Designing a nanobody against UPF0102 protein DRP58_08955

The site on DRP58_08955, a UPF0102 protein from Spirochaetota, poses a problem of mixed chemistry. Its central helix displays lysines and a glutamate right beside aromatic and aliphatic side chains, with loops and short stretches of strand around them. A binder has to cover the nonpolar surface while accommodating charges of both signs. All structures and outcomes here are computational predictions about the interface, and none has been measured.

Target sequence: MNNISSSRQKVELGEKGEKIAEEYLKDCGYQILKRNYMVGHSDIDILAKNNDFLVFIEVRTKSNSDRGMPEDTLTKKKLWRMKKTAELYITFNHYQGLARLDAVCIVLDNLDKVRHIEHYEGVG

Starting nanobody: QVQLVESGGGLVQAGGSLRLSCAASGYTSSIVATGWFRQAPGKEREGVAAMTSGDDATLYADSVKGRFTISRDKGKNTVYLQMDSLKPEDTATYYCAASVRDLFATAFLQWGQGTQVTVSS

Structure prediction before any mutation:
């Protein structure tokens, strides 16, 4: 049940999802500032600007063969962690202005083609 | 409203140490994170270290990593910056600032007045 091959497959799925999310956001007019940016001991999947907002984006990805939707992995604990990471970044960089947390949720088919993308603005 | 007062700056020889203090007063329960910043003449103000209030997560500038340590005393509403192995390049006015609750609607910081740190060669 617990094997390294399963963990590597999950990491690879997440990386594909992040690349897809980046392209999606660019197509929506977002300016991508950072990818997989380490803030202390946590990562920001994508940091972007849209209009006057600094946007911290969490990317959640599932395969079509997985149970549940990618949104189901956005627990209250994960959102709290995401918020704390954003607070650290905003403070360290003395950012003043509008800021927002978003999620981009992706389902891929068995050929790693996008079956579904949902972009949730203001999740936090 | 929150007021911040820095202390602990001064003149020190290269290789020496200083500890800066940032004492907060007023509505301190609104503080979600505290940061230390520095500005040398003719340079832009830059982040040095930051710490969140709830989980005490930290972030450091690469130039100070391993030499500077941010910490806090919850009982005194005070955040510290321990600065070891100081270099002349660390010479600057050091500021503390606090981020207050509701960052995601509009982020804003409350700033202290600053304390001078001078490192002689």
């Amino acid at each position: 049940m617990n094997n390294i091959s399963s963990s590597r497959q999950k990491v690879e799925l997440g990386e594909k999802g992040e690349k897809i999310a980046e392209e999606y956001l660019k197509d929506c007019g977002y300016q991508i500032l950072k990818r997989n940016y380490m803030v202390g001991h946590s990562d920001i999947d994508i940091l972007a600007k849209n209009n006057d907002f600094l946007v911290f984006i969490e990317v959640r990805t599932k395969s079509n063969s997985d149970r549940g939707m990618p949104e189901d992995t956005l627990t209250k604990k994960k959102l709290w962690r995401m918020k704390k990471t954003a607070e650290l970044y905003i403070t360290f960089n003395h950012y003043q202005g509008l800021a927002r947390l978003d999620a981009v949720c992706i389902v891929l088919d068995n050929l790693d083609k996008v079956r579904h993308i949902e972009h949730y603005e203001g999740v936090g | 409203q929150v007021q911040l007062v820095e202390s602990g700056g001064g003149l020190v020889q290269a290789g020496g140490s200083l500890r800066l203090s940032c004492a907060a007063s007023g509505y301190t329960s609104s503080i979600v994170a505290t940061g230390w910043f520095r500005q040398a003449p003719g340079k832009e103000r830059e982040g040095v270290a930051a710490m969140t209030s709830g989980d005490d997560a930290t972030l450091y500038a690469d130039s100070v990593k391993g030499r500077f340590t941010i910490s806090r005393d919850k009982g005194k509403n005070t955040v510290y910056l321990q600065m070891d192995s100081l270099k002349p390049e660390d010479t600057a006015t050091y500021y503390c600032a606090a981020s207050v609750r509701d960052l995601f609607a509009t982020a804003f910081l409350q700033w202290g007045q600053g304390t001078q740190v001078t490192v002689s060669s």

Numbering is sequential along each chain and follows no antibody scheme. In the starting model, the binder's CDR1 rests on target E87 and T91, and CDR2 covers target V39, W80, K84, L88 and F92. CDR3 runs from the helix to the loop and strand spanning target H94 to L101, while framework residues F37 and W111 also meet target H94. Every replacement is in the binder, and each mutant is built on and compared with the running best, initially the starting nanobody.

1. Will D55N, in CDR2, let the binder engage the target more strongly? Prediction: yes, more strongly. Both the aspartate and the asparagine lie against target W80 and K84, so the replacement keeps the shape and contacts while removing a negative charge. A neutral amide may be easier to bury beside a tryptophan, although the nearby lysine might have been expected to favor the acid. The contacts alone do not explain the gain. D55N is carried forward in the running best.

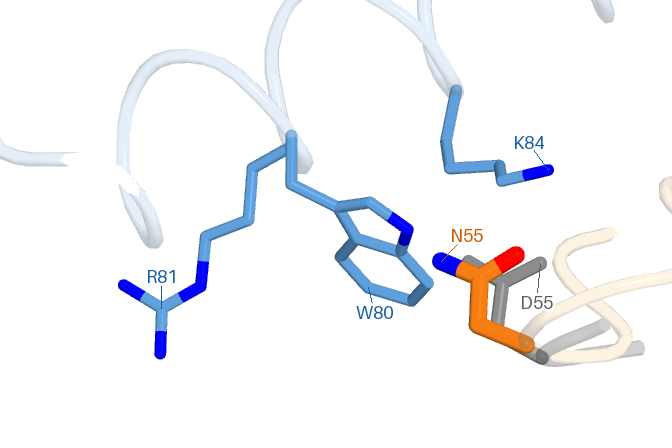
D55N beside target W80, R81 and K84, with the old side chain gray, the new one orange and target residues blue, as in all the close-ups. Only one of the repeated predictions is pictured each time, with dashes for its possible hydrogen bonds; the discussion ignores those that don't recur across predictions.

2. How would S99Y, in CDR3, change the binder's engagement with the target? Prediction: it weakens engagement. The small serine sits against target T91 and hydrogen-bonds to it. Tyrosine spreads over target E87, I90 and T91 but gives up that bond. Elsewhere, binder F37 loses target F92 and binder W111 loses target H94, which suggests that the ring props the framework away from the target. The binder keeps S99.

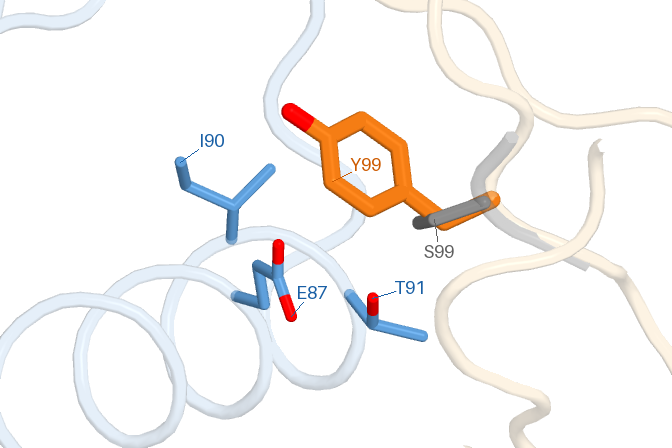
S99Y with target E87, I90 and T91.

3. Does T34Y/L103A/L109R, spanning CDR1 and CDR3, help or hurt? Prediction: it hurts badly. In the running best, T34 only grazes target T91, L103 lies on target E87 and I90, and L109 covers target T91 and H94. The mutant cannot be placed reliably on the target, so there are no new contacts to read. It adds bulk at one position, trims a nonpolar side chain at another and puts a charge at the last, and these effects cannot be separated here. None is kept.

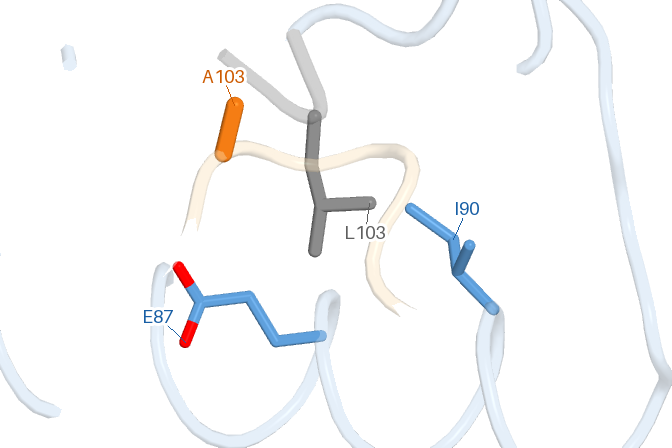
L103A with target E87 and I90.

4. Can T106P, in CDR3, be regarded as beneficial for engagement of the target? Prediction: no, it is inconsequential. Threonine merely brushes target G97 and L98, whereas proline settles against L98. The loop appears to accept the constrained backbone, but the closer contact brings no clear return. The running best retains T106.

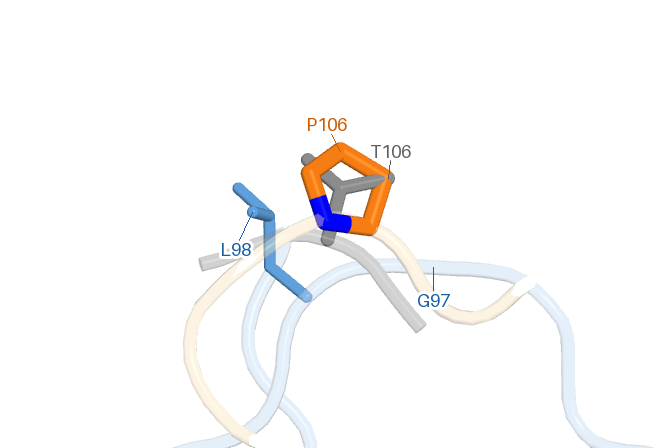
T106P with target G97 and L98.

5. Evaluate A107K, in CDR3: better binder, worse binder, or equivalent? Prediction: equivalent. Alanine touches target Y95, and its backbone hydrogen-bonds to that of target G97. Lysine gives up both and leans on target I90, while binder L109 picks up target Q96. One set of contacts seems to compensate for the other, so the bond to G97 looks dispensable. The replacement is not adopted.

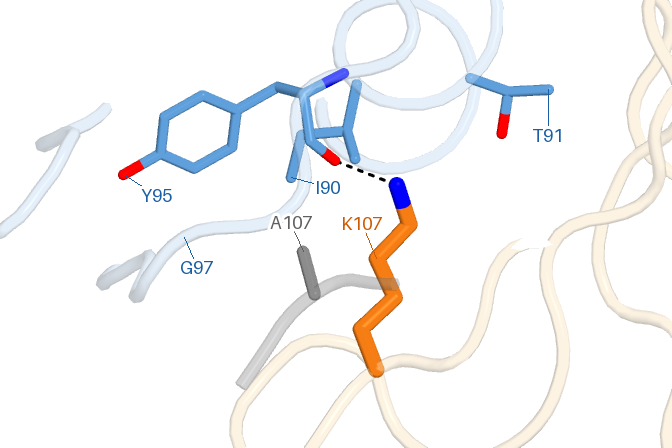
A107K with target I90, T91, Y95 and G97.

6. Will L109D, in CDR3, let the binder engage the target more strongly? Prediction: no, far less strongly. Leucine covers target T91 and H94, and with aspartate in its place the model finds no dependable binding arrangement. A short carboxylate offers little nonpolar surface and is costly to remove from water, which probably makes it a poor fit here. Mutant 3 also placed a charge at this position and fared similarly, though its other replacements leave the arginine's role uncertain. L109 stays in the running best.

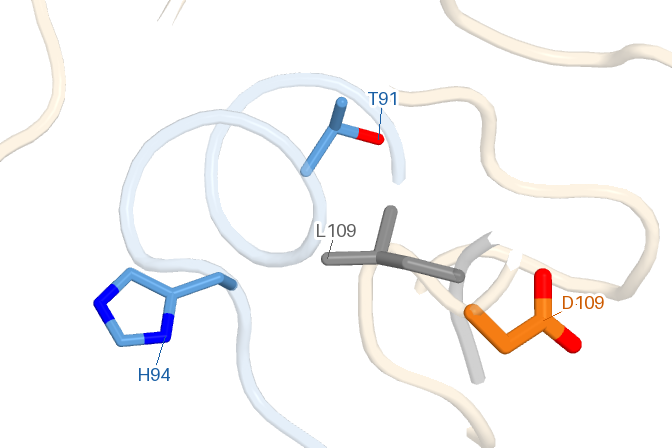
L109D laid onto the earlier design's pose, with target T91 and H94.

7. How would F104Y, in CDR3, change the binder's engagement with the target? Prediction: it leaves engagement essentially unchanged. Phenylalanine nestles among target K83, A86, A99 and L101, between helix and strand. Tyrosine instead meets target R100 and G124 and hydrogen-bonds to the G124 backbone. The hydroxyl may draw the ring toward a polar partner, trading nonpolar packing for contacts of similar worth. F104 is retained.

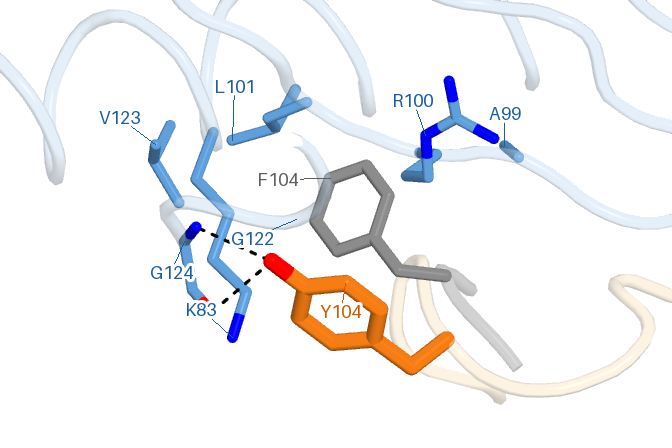
F104Y with target K83, A99, R100, L101 and G122 to G124.

8. Does L59I, in CDR2, help or hurt? Prediction: neither. Leucine sits on the hydrophobic patch formed by target V39, L88 and F92. Isoleucine covers the same patch and also reaches target G40. The two isomers have similar size and chemistry, and the site seems indifferent to where the chain branches. The running best is unchanged.

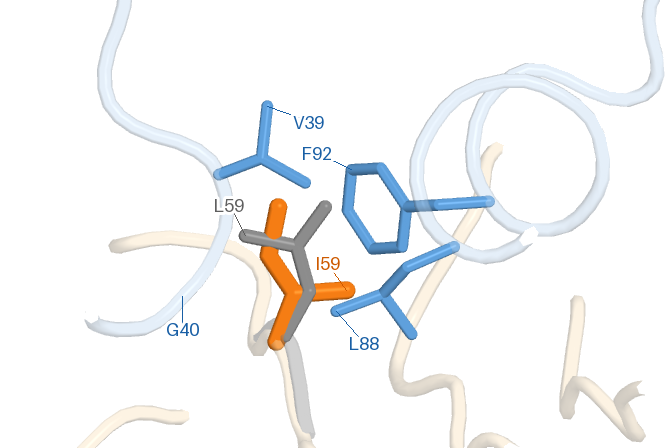
L59I with target V39, G40, L88 and F92.

9. Can L59N, at the same position, be regarded as beneficial for engagement of the target? Prediction: no, it makes little difference. Asparagine keeps the leucine's contacts with target V39, L88 and F92 and adds a hydrogen bond to the backbone of target G40. That bond may repay the cost of placing an amide on nonpolar surface. The position evidently accepts medium-sized side chains of quite different polarity, and L59 remains.

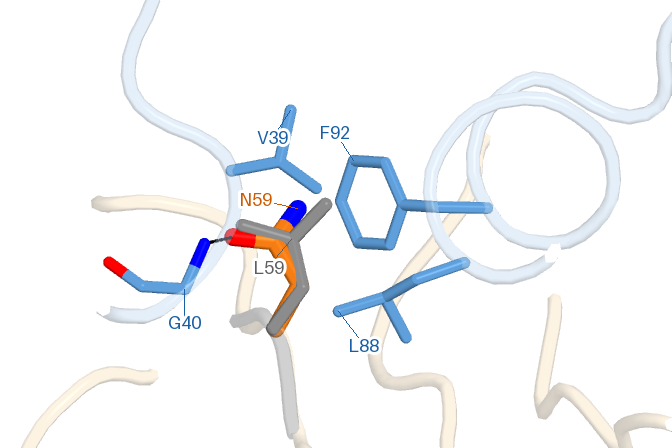
L59N with target V39, G40, L88 and F92.

10. Evaluate L103K, in CDR3: better binder, worse binder, or equivalent? Prediction: equivalent. Leucine rests on target E87 and I90, while lysine makes no lasting contact with the target, even with the glutamate. The leucine's packing therefore seems to contribute little. This also makes L103A a less likely sole cause of the result for mutant 3. L103K is not carried forward.

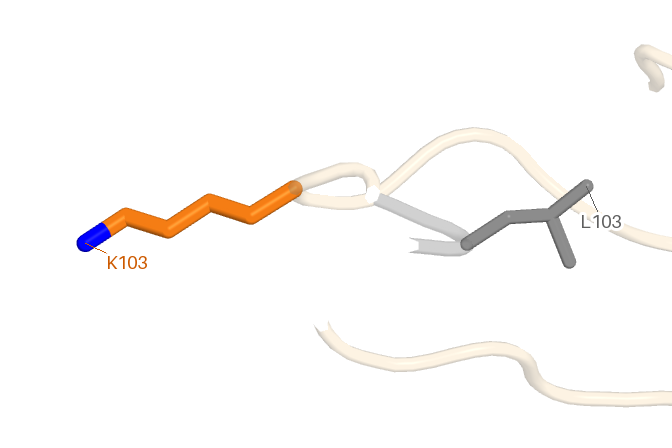
L103K, with the old binder laid onto the new pose and no target residue near enough to be drawn.

11. Will T52E/L103S/T106I, spanning CDR2 and CDR3, let the binder engage the target more strongly? Prediction: no, much less strongly. T52 lies against target K84 and L88. Glutamate keeps K84, loses L88 and brings its negative charge close to target E87, while binder N55 comes away from target W80 and K84. S103 gives up the leucine's contacts, and I106 skims target G97 and L98 as threonine did. Since positions 103 and 106 tolerated other single replacements, repulsion at position 52 is the likeliest cause, though no mutant isolates it. The set is discarded.

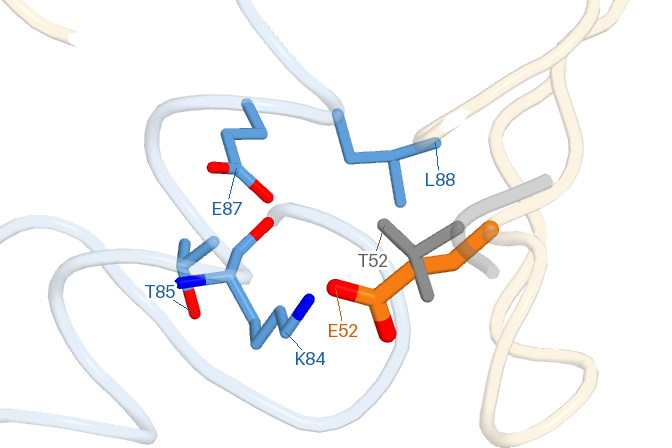
T52E with target K84, T85, E87 and L88.

12. How would A105Y, in CDR3, change the binder's engagement with the target? Prediction: engagement stays about the same. Alanine makes only glancing contact with target L98 and A99, and tyrosine does little more with target G97, A99, G122 and G124. There appears to be room for the ring but no pocket to receive it. The running best keeps A105.

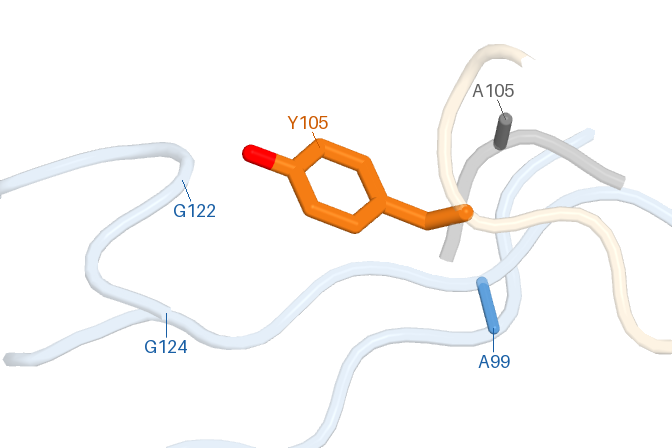
A105Y with target A99, G122 and G124.

13. Does T58L, in CDR2, help or hurt? Prediction: it hurts a great deal. Both residues only graze target G40 and L88, so their direct contacts do not explain the loss. The changes lie elsewhere: binder N55 leaves target W80 and K84, binder D56 moves onto W80, and binder F104 loses target L101. Threonine may help hold CDR2 in the shape that presents N55 to the helix. T58 stays.

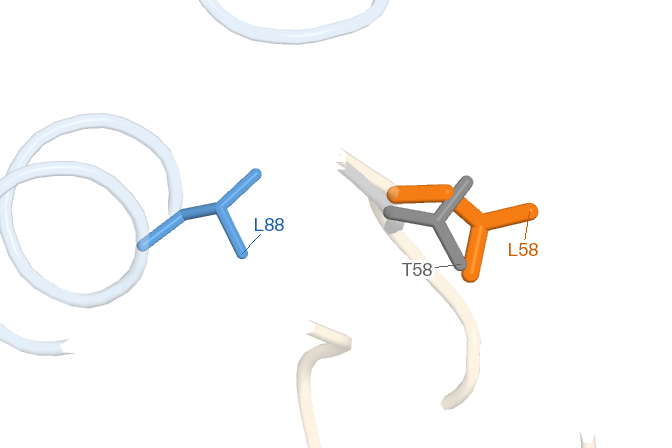
T58L with target L88.

14. Can T52N, in CDR2, be regarded as beneficial for engagement of the target? Prediction: yes, it is beneficial. Threonine simply rests against target K84 and L88. Asparagine gives up L88 but stays on K84, hydrogen-bonding to its backbone and to target E87. A neutral amide can donate a hydrogen bond to the carboxylate that a glutamate would repel, which probably accounts for the gain. T52N joins D55N in the running best.

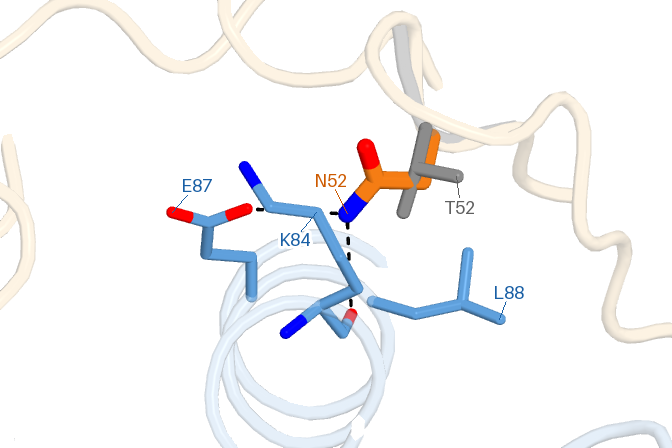
T52N with target K84, E87 and L88.

15. Evaluate T106P, now alongside N52 and N55: better binder, worse binder, or equivalent? Prediction: equivalent. Proline turns the threonine's light touch on target G97 and L98 into closer packing, while binder F104 loses target K83. As in mutant 4, a snugger fit against this loop yields no net gain, and T106 is retained.

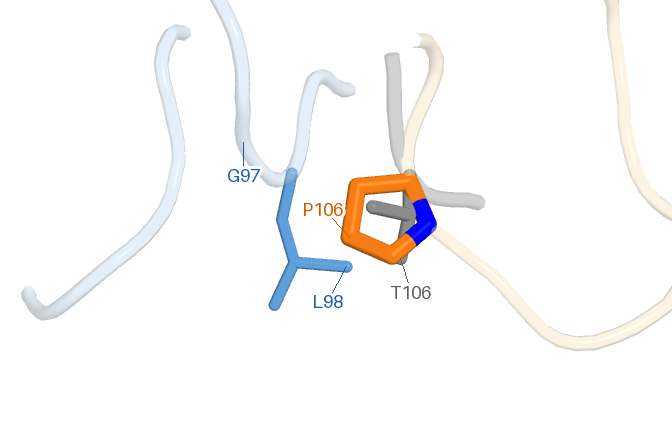
T106P with target G97 and L98.

16. Will N52S/A105P/L109F, spanning CDR2 and CDR3, let the binder engage the target more strongly? Prediction: yes, more strongly. Serine surrenders the hydrogen bonds of N52 and only brushes target K84 and L88. Where A105 skimmed target G97 and L98, P105 forms a backbone hydrogen bond with target A99, necessarily through its carbonyl because proline has no amide hydrogen. L109 touches only target H94 in the running best, whereas phenylalanine spans target I90, T91, H94 and Q96. In addition, binder D102 gains a salt bridge to target K83, and binder W111 a hydrogen bond to target H94. A better-seated CDR3 plausibly outweighs the bonds lost in CDR2, but no single replacement can be credited. All are carried forward.

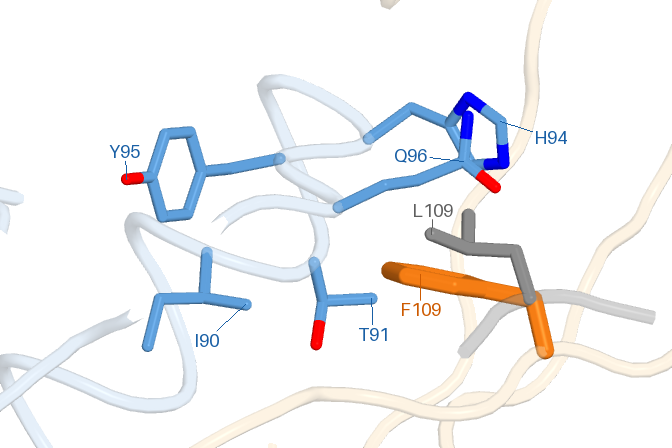
L109F with target I90, T91, H94, Y95 and Q96.

Mutant 16 is the best design overall, differing from the start by T52S/D55N/A105P/L109F. It is predicted to engage the target far better than the starting nanobody, and its interface is modelled with confidence.

Final nanobody: QVQLVESGGGLVQAGGSLRLSCAASGYTSSIVATGWFRQAPGKEREGVAAMSSGNDATLYADSVKGRFTISRDKGKNTVYLQMDSLKPEDTATYYCAASVRDLFPTAFFQWGQGTQVTVSS

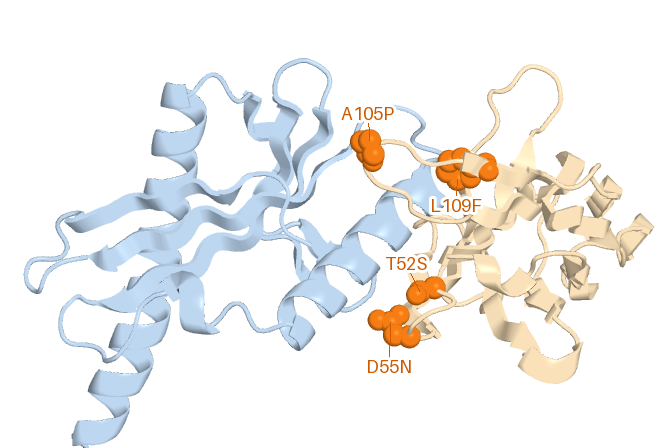
The whole final complex, with the target pale blue, the binder pale orange and the side chains that differ from the start as orange spheres.

For this target, the predictions favor a binder that covers the helix and the loop after it with uncharged side chains. Binder position 109 suits a hydrophobic residue over target T91 and H94, with phenylalanine in the best design, and position 99 suits a small residue that hydrogen-bonds to target T91. Framework F37 and W111 flank these contacts at target F92 and H94, although neither was varied. Position 104 takes either aromatic residue tried, and position 59 accepts a medium-sized side chain over target V39, L88 and F92. The best design also has P105 bonded to the backbone of target A99 and D102 paired with target K83, features whose separate worth is unknown.

In CDR2, the predictions favor asparagine over aspartate at 55, against target W80 and K84, with threonine kept at 58. Position 52, near target E87, suits a compact, neutral polar residue: asparagine helps on its own, and serine is compatible with the best design. Single replacements at 103, 106 and 107, and added bulk at 105, make little predicted difference. The choices to avoid are a bulky ring at 99, leucine at 58 and aspartate at 109, along with, less certainly, arginine at 109 and glutamate at 52.